User: The target is a carbohydrate binding domain-containing protein from Vibrio: MNKKQVTIMAILGFGLNGCAVEPTASSETAEYKEELITNGRFLQGSEGWWAAGAELKSTDEMGCVTFSQKGKNPWDVILGQSGLALKKGQNYDLQFSALAKQLINIKTLVQHNGAPYTNHFVQDISLTQNLKPFQFSFKPSGDDNNVQLQFQMGTESPTTVCVKDVSLTGPK

The starting design is a 72-residue minibinder: SLFEDALRRFRAFALRNEAYKGRFEEYERAGSLEELAALAHEIYLDNPDDPEVRDMYQNFMQGLSYLQQQQQ

Predicted starting complex, target first:
Amino acid sequence: MNKKQVTIMAILGFGLNGCAVEPTASSETAEYKEELITNGRFLQGSEGWWAAGAELKSTDEMGCVTFSQKGKNPWDVILGQSGLALKKGQNYDLQFSALAKQLINIKTLVQHNGAPYTNHFVQDISLTQNLKPFQFSFKPSGDDNNVQLQFQMGTESPTTVCVKDVSLTGPK
Amino acid sequence: SLFEDALRRFRAFALRNEAYKGRFEEYERAGSLEELAALAHEIYLDNPDDPEVRDMYQNFMQGLSYLQQQQQ
């Protein structure tokens, strides 16, 4: 324990903290993370979620959209949640699991809620009938108090797409 | 409410366009949310590249979804 034994270790840190040694220092490495998604587990039905171009139903702790028409734009079919806020330069973690009743490619987006729909994150993903986990990290391009999470599939052949355990976390 | 704000925007767009105005007024007077949603979708399909229409349609479907969830 050096002269900085006050917090060891922090354990730290590194420091030192060590010393070990005192495990209480490890509590200071805990991150203060905030969950931004409301009802991402679908335990309150589809509360907090909306759809366009598709019928939204909650089943088996998943949010599922079913659409019947292939459109011109990916945003012709949307499963979304709005009312999010992001801070420029902070690291955010997006996680969810998803499946589809037939093979499909969809877009996952975190974007400004309105024209010109500026993306903070966008990723094409491939879904099958097997539930598949996804995890992405990103930093927003700017401060934005009016952000939405969307899954877009409007240019794809009609099917059902389900998401489960949807989470977007970042610093408080 | 979020739905009331979305409906107000939808009304403003629909009343500026004679192709939609009469049907919008009829469906609003009847309180027919199903017919209003179908009209919003039709307007969007007629104008898929218009950002004002895209924004109006998405806001209306969001507001309607939340309203219907509150009634459950």

Where do they meet?

Expert: All structures and outcomes here are computed predictions, so real binding may differ. The binder's fourth helix lies across the target's Trp50, Ala52 and Ile78. At one end, binder Arg54 meets target Trp75 and Tyr117; at the other, binder Tyr66 and Gln69 hydrogen bond to the backbone around target Gly48. From the third helix, binder Tyr44 reaches target Asp76.

User: What does changing binder aspartate 55 to isoleucine do?

Expert: Predicted binding is reduced. On the fourth helix, Asp55 grazes target Gly114 and Tyr117, while isoleucine grazes only Tyr117. Such faint contacts explain little, though losing the charge may matter.

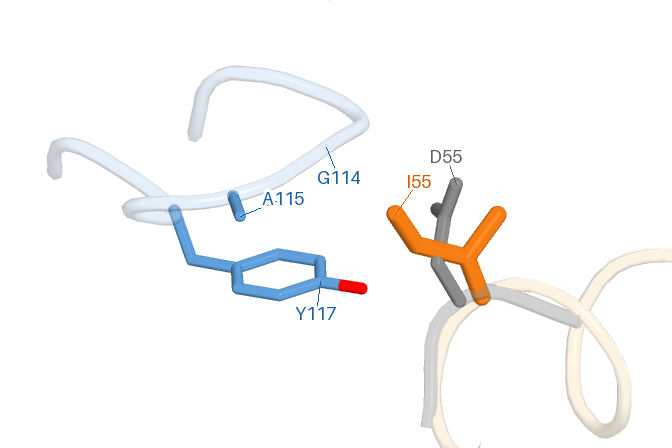
Aspartate 55 (gray) to isoleucine (orange), with target Gly114, Ala115 and Tyr117 in blue. In every panel, a dashed line is a polar contact in that particular model; the text follows the consensus of the predictions, so the two can differ.

User: And glutamine 62 to lysine?

Expert: This candidate scores far below the starting design. Both side chains rest against target Trp50 from the fourth helix, but lysine drops the hydrogen bond to target Ser82. New contacts elsewhere apparently do not compensate in this setting.

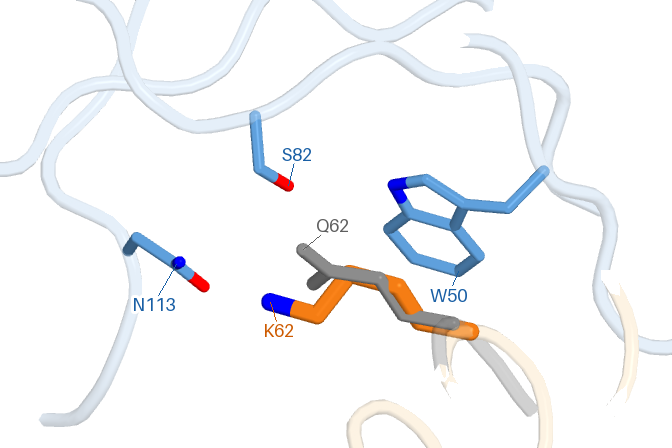
Glutamine 62 to lysine, with target Trp50, Ser82 and Asn113.

User: What about tyrosine 44 to histidine with aspartate 55 to glutamate?

Expert: Predicted binding is essentially unchanged, and neither substitution is kept. Histidine preserves tyrosine's contact and hydrogen bond with target Asp76. Glutamate retains the negative charge and gains a backbone hydrogen bond to target Tyr117.

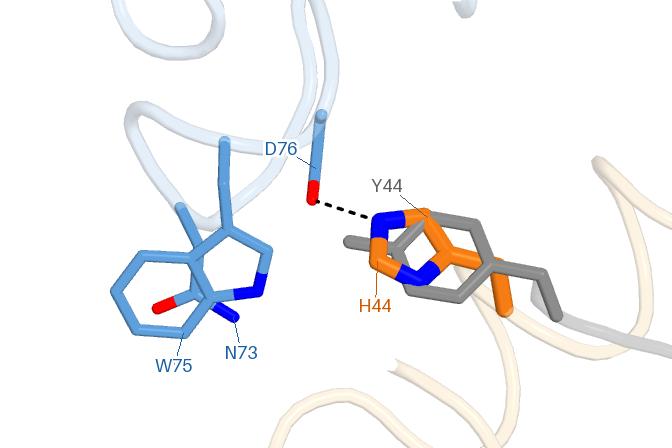
Tyrosine 44 to histidine, with target Asn73, Trp75 and Asp76.

User: Arginine 54 to asparagine, together with glutamine 62 to serine?

Expert: The pair scores far below the start. Shorter side chains replace those reaching target Trp75, Tyr117, Trp50 and Ser82. The binder cannot be placed reliably, so the new contacts are unknown and neither substitution can be singled out.

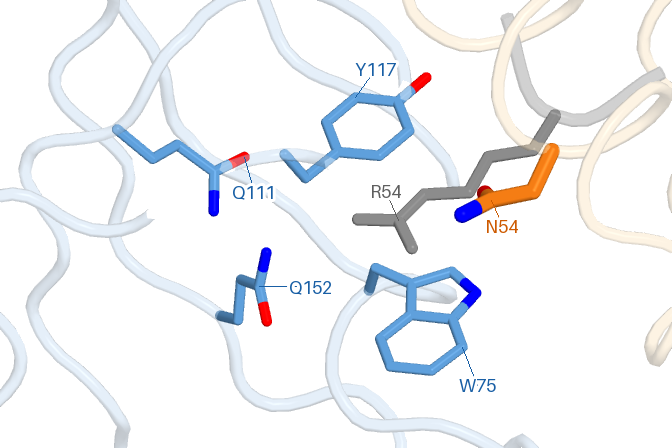
Arginine 54 to asparagine, with target Trp75, Gln111, Tyr117 and Gln152.

User: How does aspartate 49 to leucine fare?

Expert: Predicted binding is greatly reduced. This binder loop residue skims target Asn73, and leucine adds only a light touch on Trp75. Binder Tyr57 also loses its hydrogen bond to the backbone of target Gly53, suggesting that a hydrophobic residue here disturbs the neighboring helix's fit.

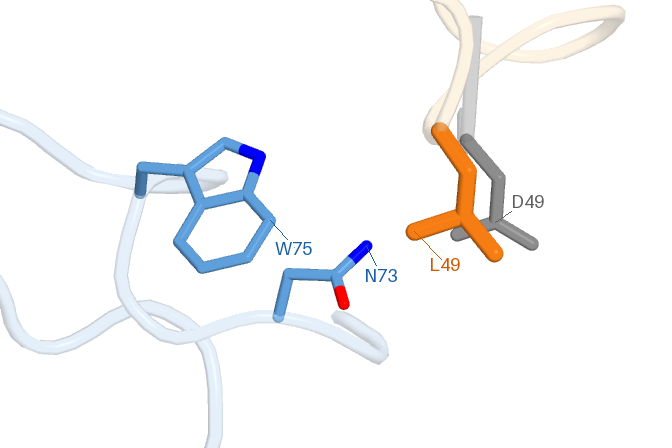
Aspartate 49 to leucine, with target Asn73 and Trp75.

User: And arginine 54 to isoleucine?

Expert: It scores far below the start. Arginine lies against target Trp75 and Tyr117, whereas isoleucine reaches only Tyr117. A long side chain with a flat, positive tip probably suits these aromatic rings better than a short, branched one.

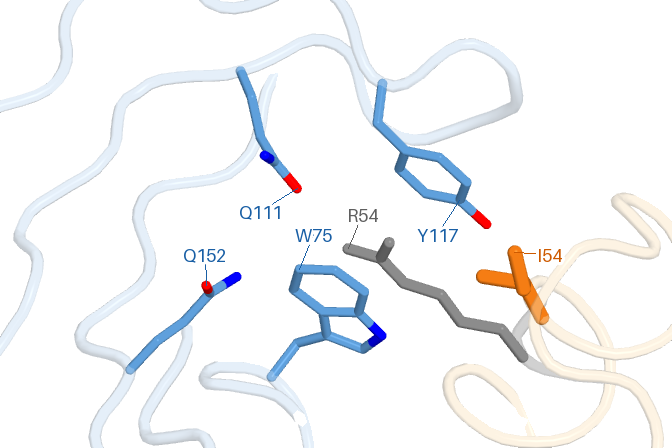
Arginine 54 to isoleucine, with target Trp75, Gln111, Tyr117 and Gln152.

User: What happens with serine 65 to glycine?

Expert: Predicted binding is improved, and this becomes the working design. Serine presses against target Trp50 from the fourth helix, while glycine hardly meets it. Binder Tyr44 gains contacts with target Asn73 and Trp75, and binder Pro48 with target Lys72, although binder Gln58 leaves Trp50 and binder Gln69 loses a hydrogen bond to target Ser46. Removing the side chain may let the helix settle differently over the bulky ring.

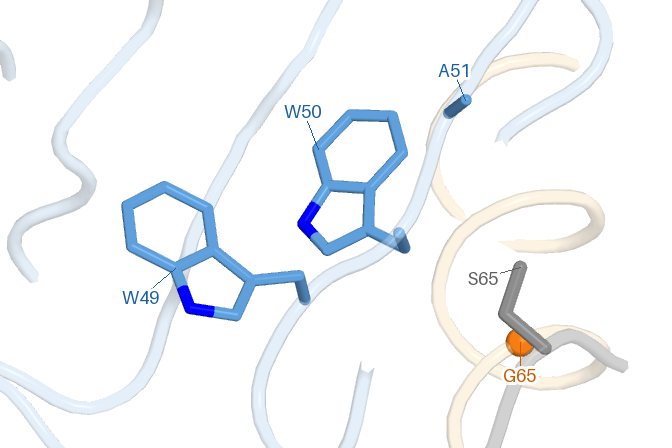
Serine 65 to glycine, with target Trp49, Trp50 and Ala51.

User: Histidine 41 to leucine?

Expert: That scores far below the working design. On the third helix, histidine brushes target Gly53, and leucine makes no lasting contact. Binder Tyr44 loses its new contacts with target Asn73 and Trp75, so the effect may be indirect.

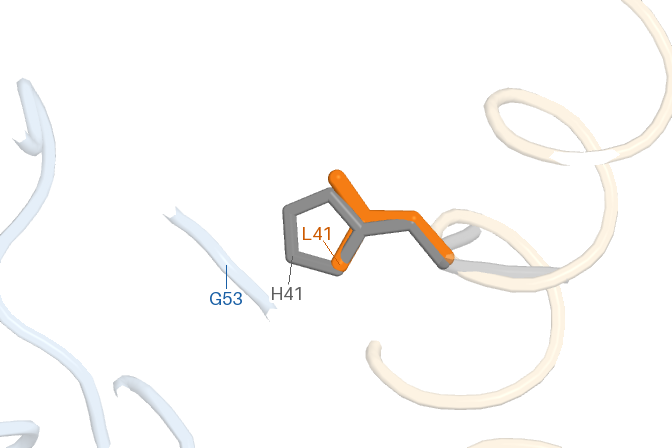
Histidine 41 to leucine, with target Gly53.

User: How about aspartate 49 to tyrosine plus tyrosine 66 to phenylalanine?

Expert: Predicted binding is sharply reduced. In the working design, binder Asp49 forms a salt bridge with target Lys72, and binder Tyr66 hydrogen bonds to the backbones of target Gly48 and Ser82. Removing either the charge or the hydroxyl could hurt, but the modelled complex is too uncertain to show new contacts.

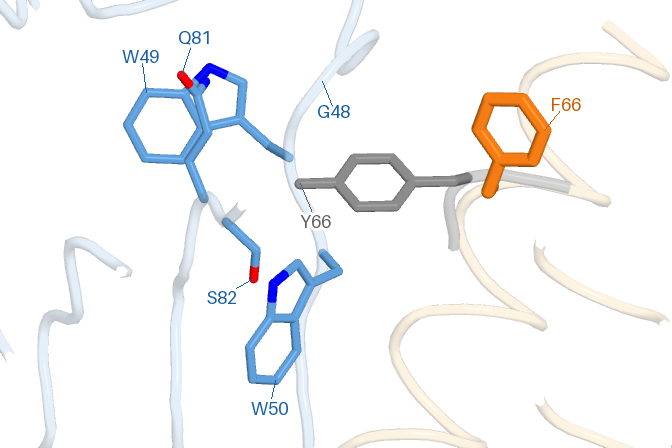
Tyrosine 66 to phenylalanine, with target Gly48, Trp49, Trp50, Gln81 and Ser82.

User: And methionine 61 to glycine?

Expert: This candidate scores below the working design. Methionine covers target Ala52, while glycine only skims Trp50 and Ala51. Despite contacts gained elsewhere, the fourth helix probably misses that hydrophobic cover, and glycine may also loosen it.

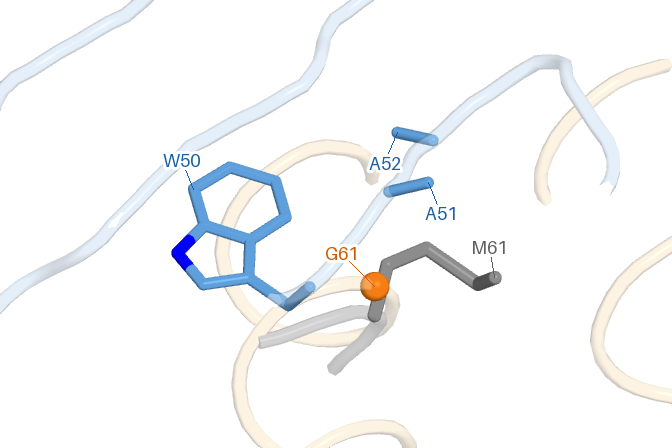
Methionine 61 to glycine, with target Trp50, Ala51 and Ala52.

User: What about histidine 41 to leucine with proline 51 to aspartate?

Expert: Predicted binding is reduced. Early in the fourth helix, proline has no stable target contact, and aspartate just grazes target Ala115. Leucine again loses touch with target Gly53, binder Tyr44 loses the same contacts as before, and binder Tyr57 loses its hydrogen bond to Gly53.

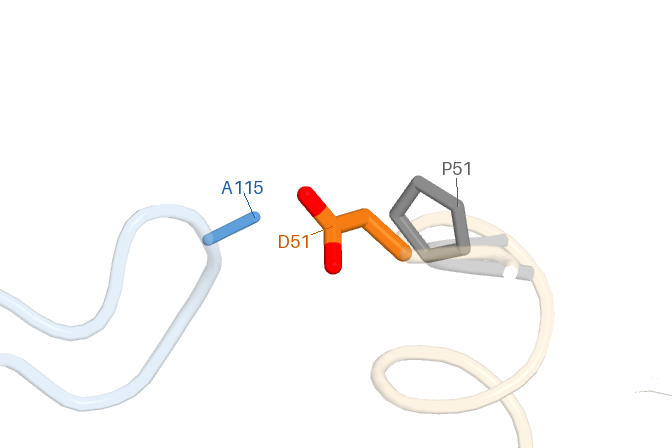
Proline 51 to aspartate, with target Ala115.

User: Glutamine 62 to asparagine with glycine 65 to glutamine?

Expert: Together they score far below the working design. Asparagine stays against target Trp50 but lacks the hydrogen bonds Gln62 makes to target Ser82 and Asn113. Binder Gln65 contacts Trp50 and bonds to target Ser46, while binder Tyr44, Pro48 and Met61 lose contacts. Shorter reach at 62 or added bulk at 65 could be responsible.

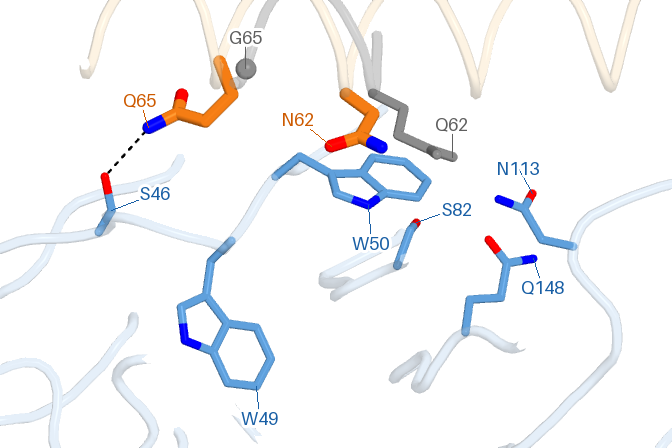
Glutamine 62 to asparagine and glycine 65 to glutamine, with target Ser46, Trp50, Ser82 and Asn113.

User: What does glutamine 62 to lysine do with Gly65 present?

Expert: Predicted binding is again greatly reduced. Glutamine touches target Trp50 and bonds to Ser82 and Asn113, but the lysine candidate has no dependable placement to compare.

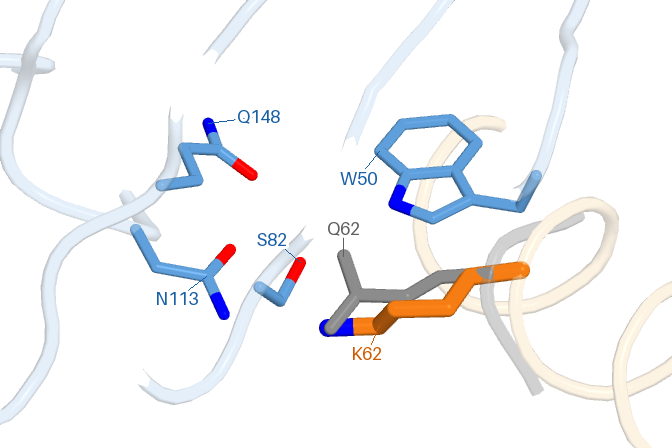
Glutamine 62 to lysine, with target Trp50, Ser82, Asn113 and Gln148.

User: And tyrosine 57 to histidine?

Expert: It scores far below the working design. From the fourth helix, tyrosine lies over target Ala52 and hydrogen bonds to the Gly53 backbone. Histidine scarcely touches either, probably because its smaller ring cannot span the distance.

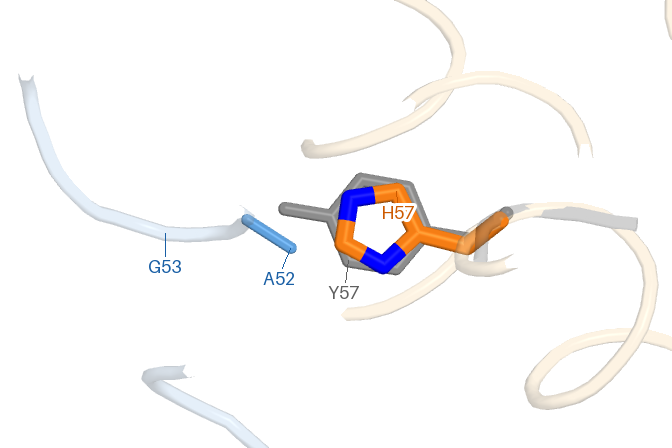
Tyrosine 57 to histidine, with target Ala52 and Gly53.

User: What about tyrosine 44 to glutamine with glutamine 62 to lysine?

Expert: Predicted binding is greatly improved, and both substitutions join Gly65 in the working design. Gln44 keeps the hydrogen bond to target Asp76 but gives up tyrosine's bonds to Asn73 and Trp75. Lys62 lies against target Trp50 and Ser82, keeping the hydrogen bond to Asn113 but not to Ser82. Binder His41 now rests against target Gly53 and Gln69, and binder Leu45 against target Asp76, while binder Asp49 loses its salt bridge.

Since lysine alone scores poorly, its effect depends on position 44. The slimmer glutamine may let the third helix sit closer, but no candidate tests it alone.

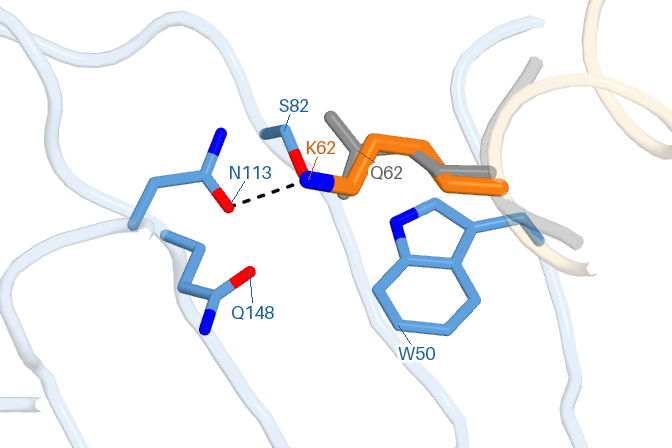
Glutamine 62 to lysine, with target Trp50, Ser82, Asn113 and Gln148.

User: And aspartate 55 to serine?

Expert: This candidate scores below the working design. Aspartate now hydrogen bonds to target Tyr117, which serine only brushes. Binder His41 also loses contact with target Gln69, and binder Lys62 its bond to target Asn113. A carboxylate probably makes a better partner for the tyrosine hydroxyl.

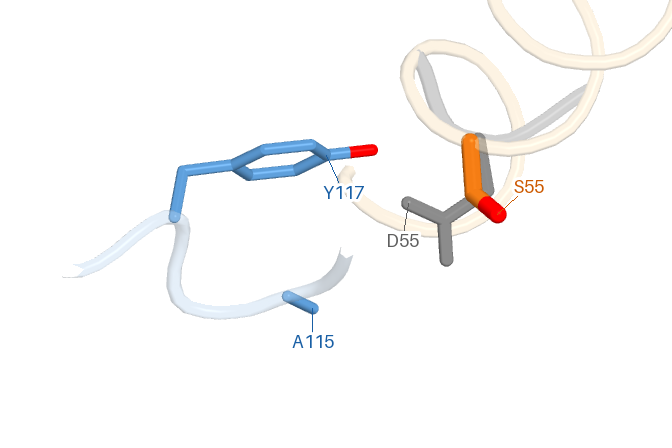
Aspartate 55 to serine, with target Ala115 and Tyr117.

User: Which design is best overall?

Expert: The one carrying tyrosine 44 to glutamine, glutamine 62 to lysine and serine 65 to glycine, which scores far above the start and has a confidently predicted interface: SLFEDALRRFRAFALRNEAYKGRFEEYERAGSLEELAALAHEIQLDNPDDPEVRDMYQNFMKGLGYLQQQQQ

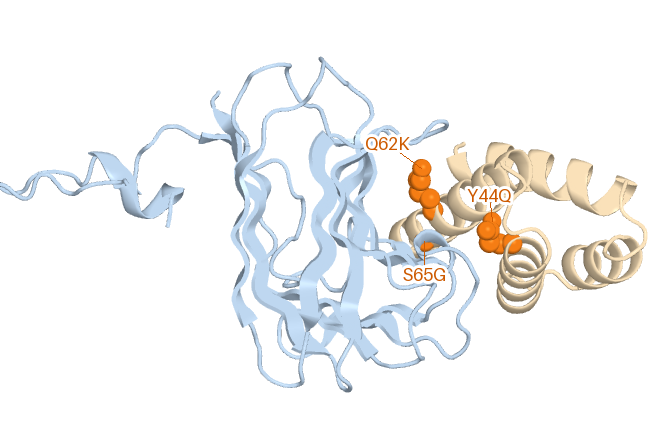
The final complex, with the target pale blue, the binder pale orange and the substituted side chains as orange spheres.

User: What does this target want from a binder?

Expert: The predictions favor a helix with long or aromatic side chains: Arg54 against target Trp75 and Tyr117, Tyr57 over target Ala52, and Met61 across target Trp50 and Ala52. Binder Tyr57, Tyr66 and Gln69 hydrogen bond to the target's backbone, and binder Gln58 to target Gln150, though positions 58 and 69 are never varied.

They also favor glycine at binder position 65, an acidic residue at 55, and a hydrogen bond donor at 44 for target Asp76. Position 62 suits a long polar side chain, with lysine favored only alongside Gln44. They disfavor shortening binder residues 54, 57 or 61, and placing hydrophobic side chains at 41, 49 or 55, even where the original contact looks slight.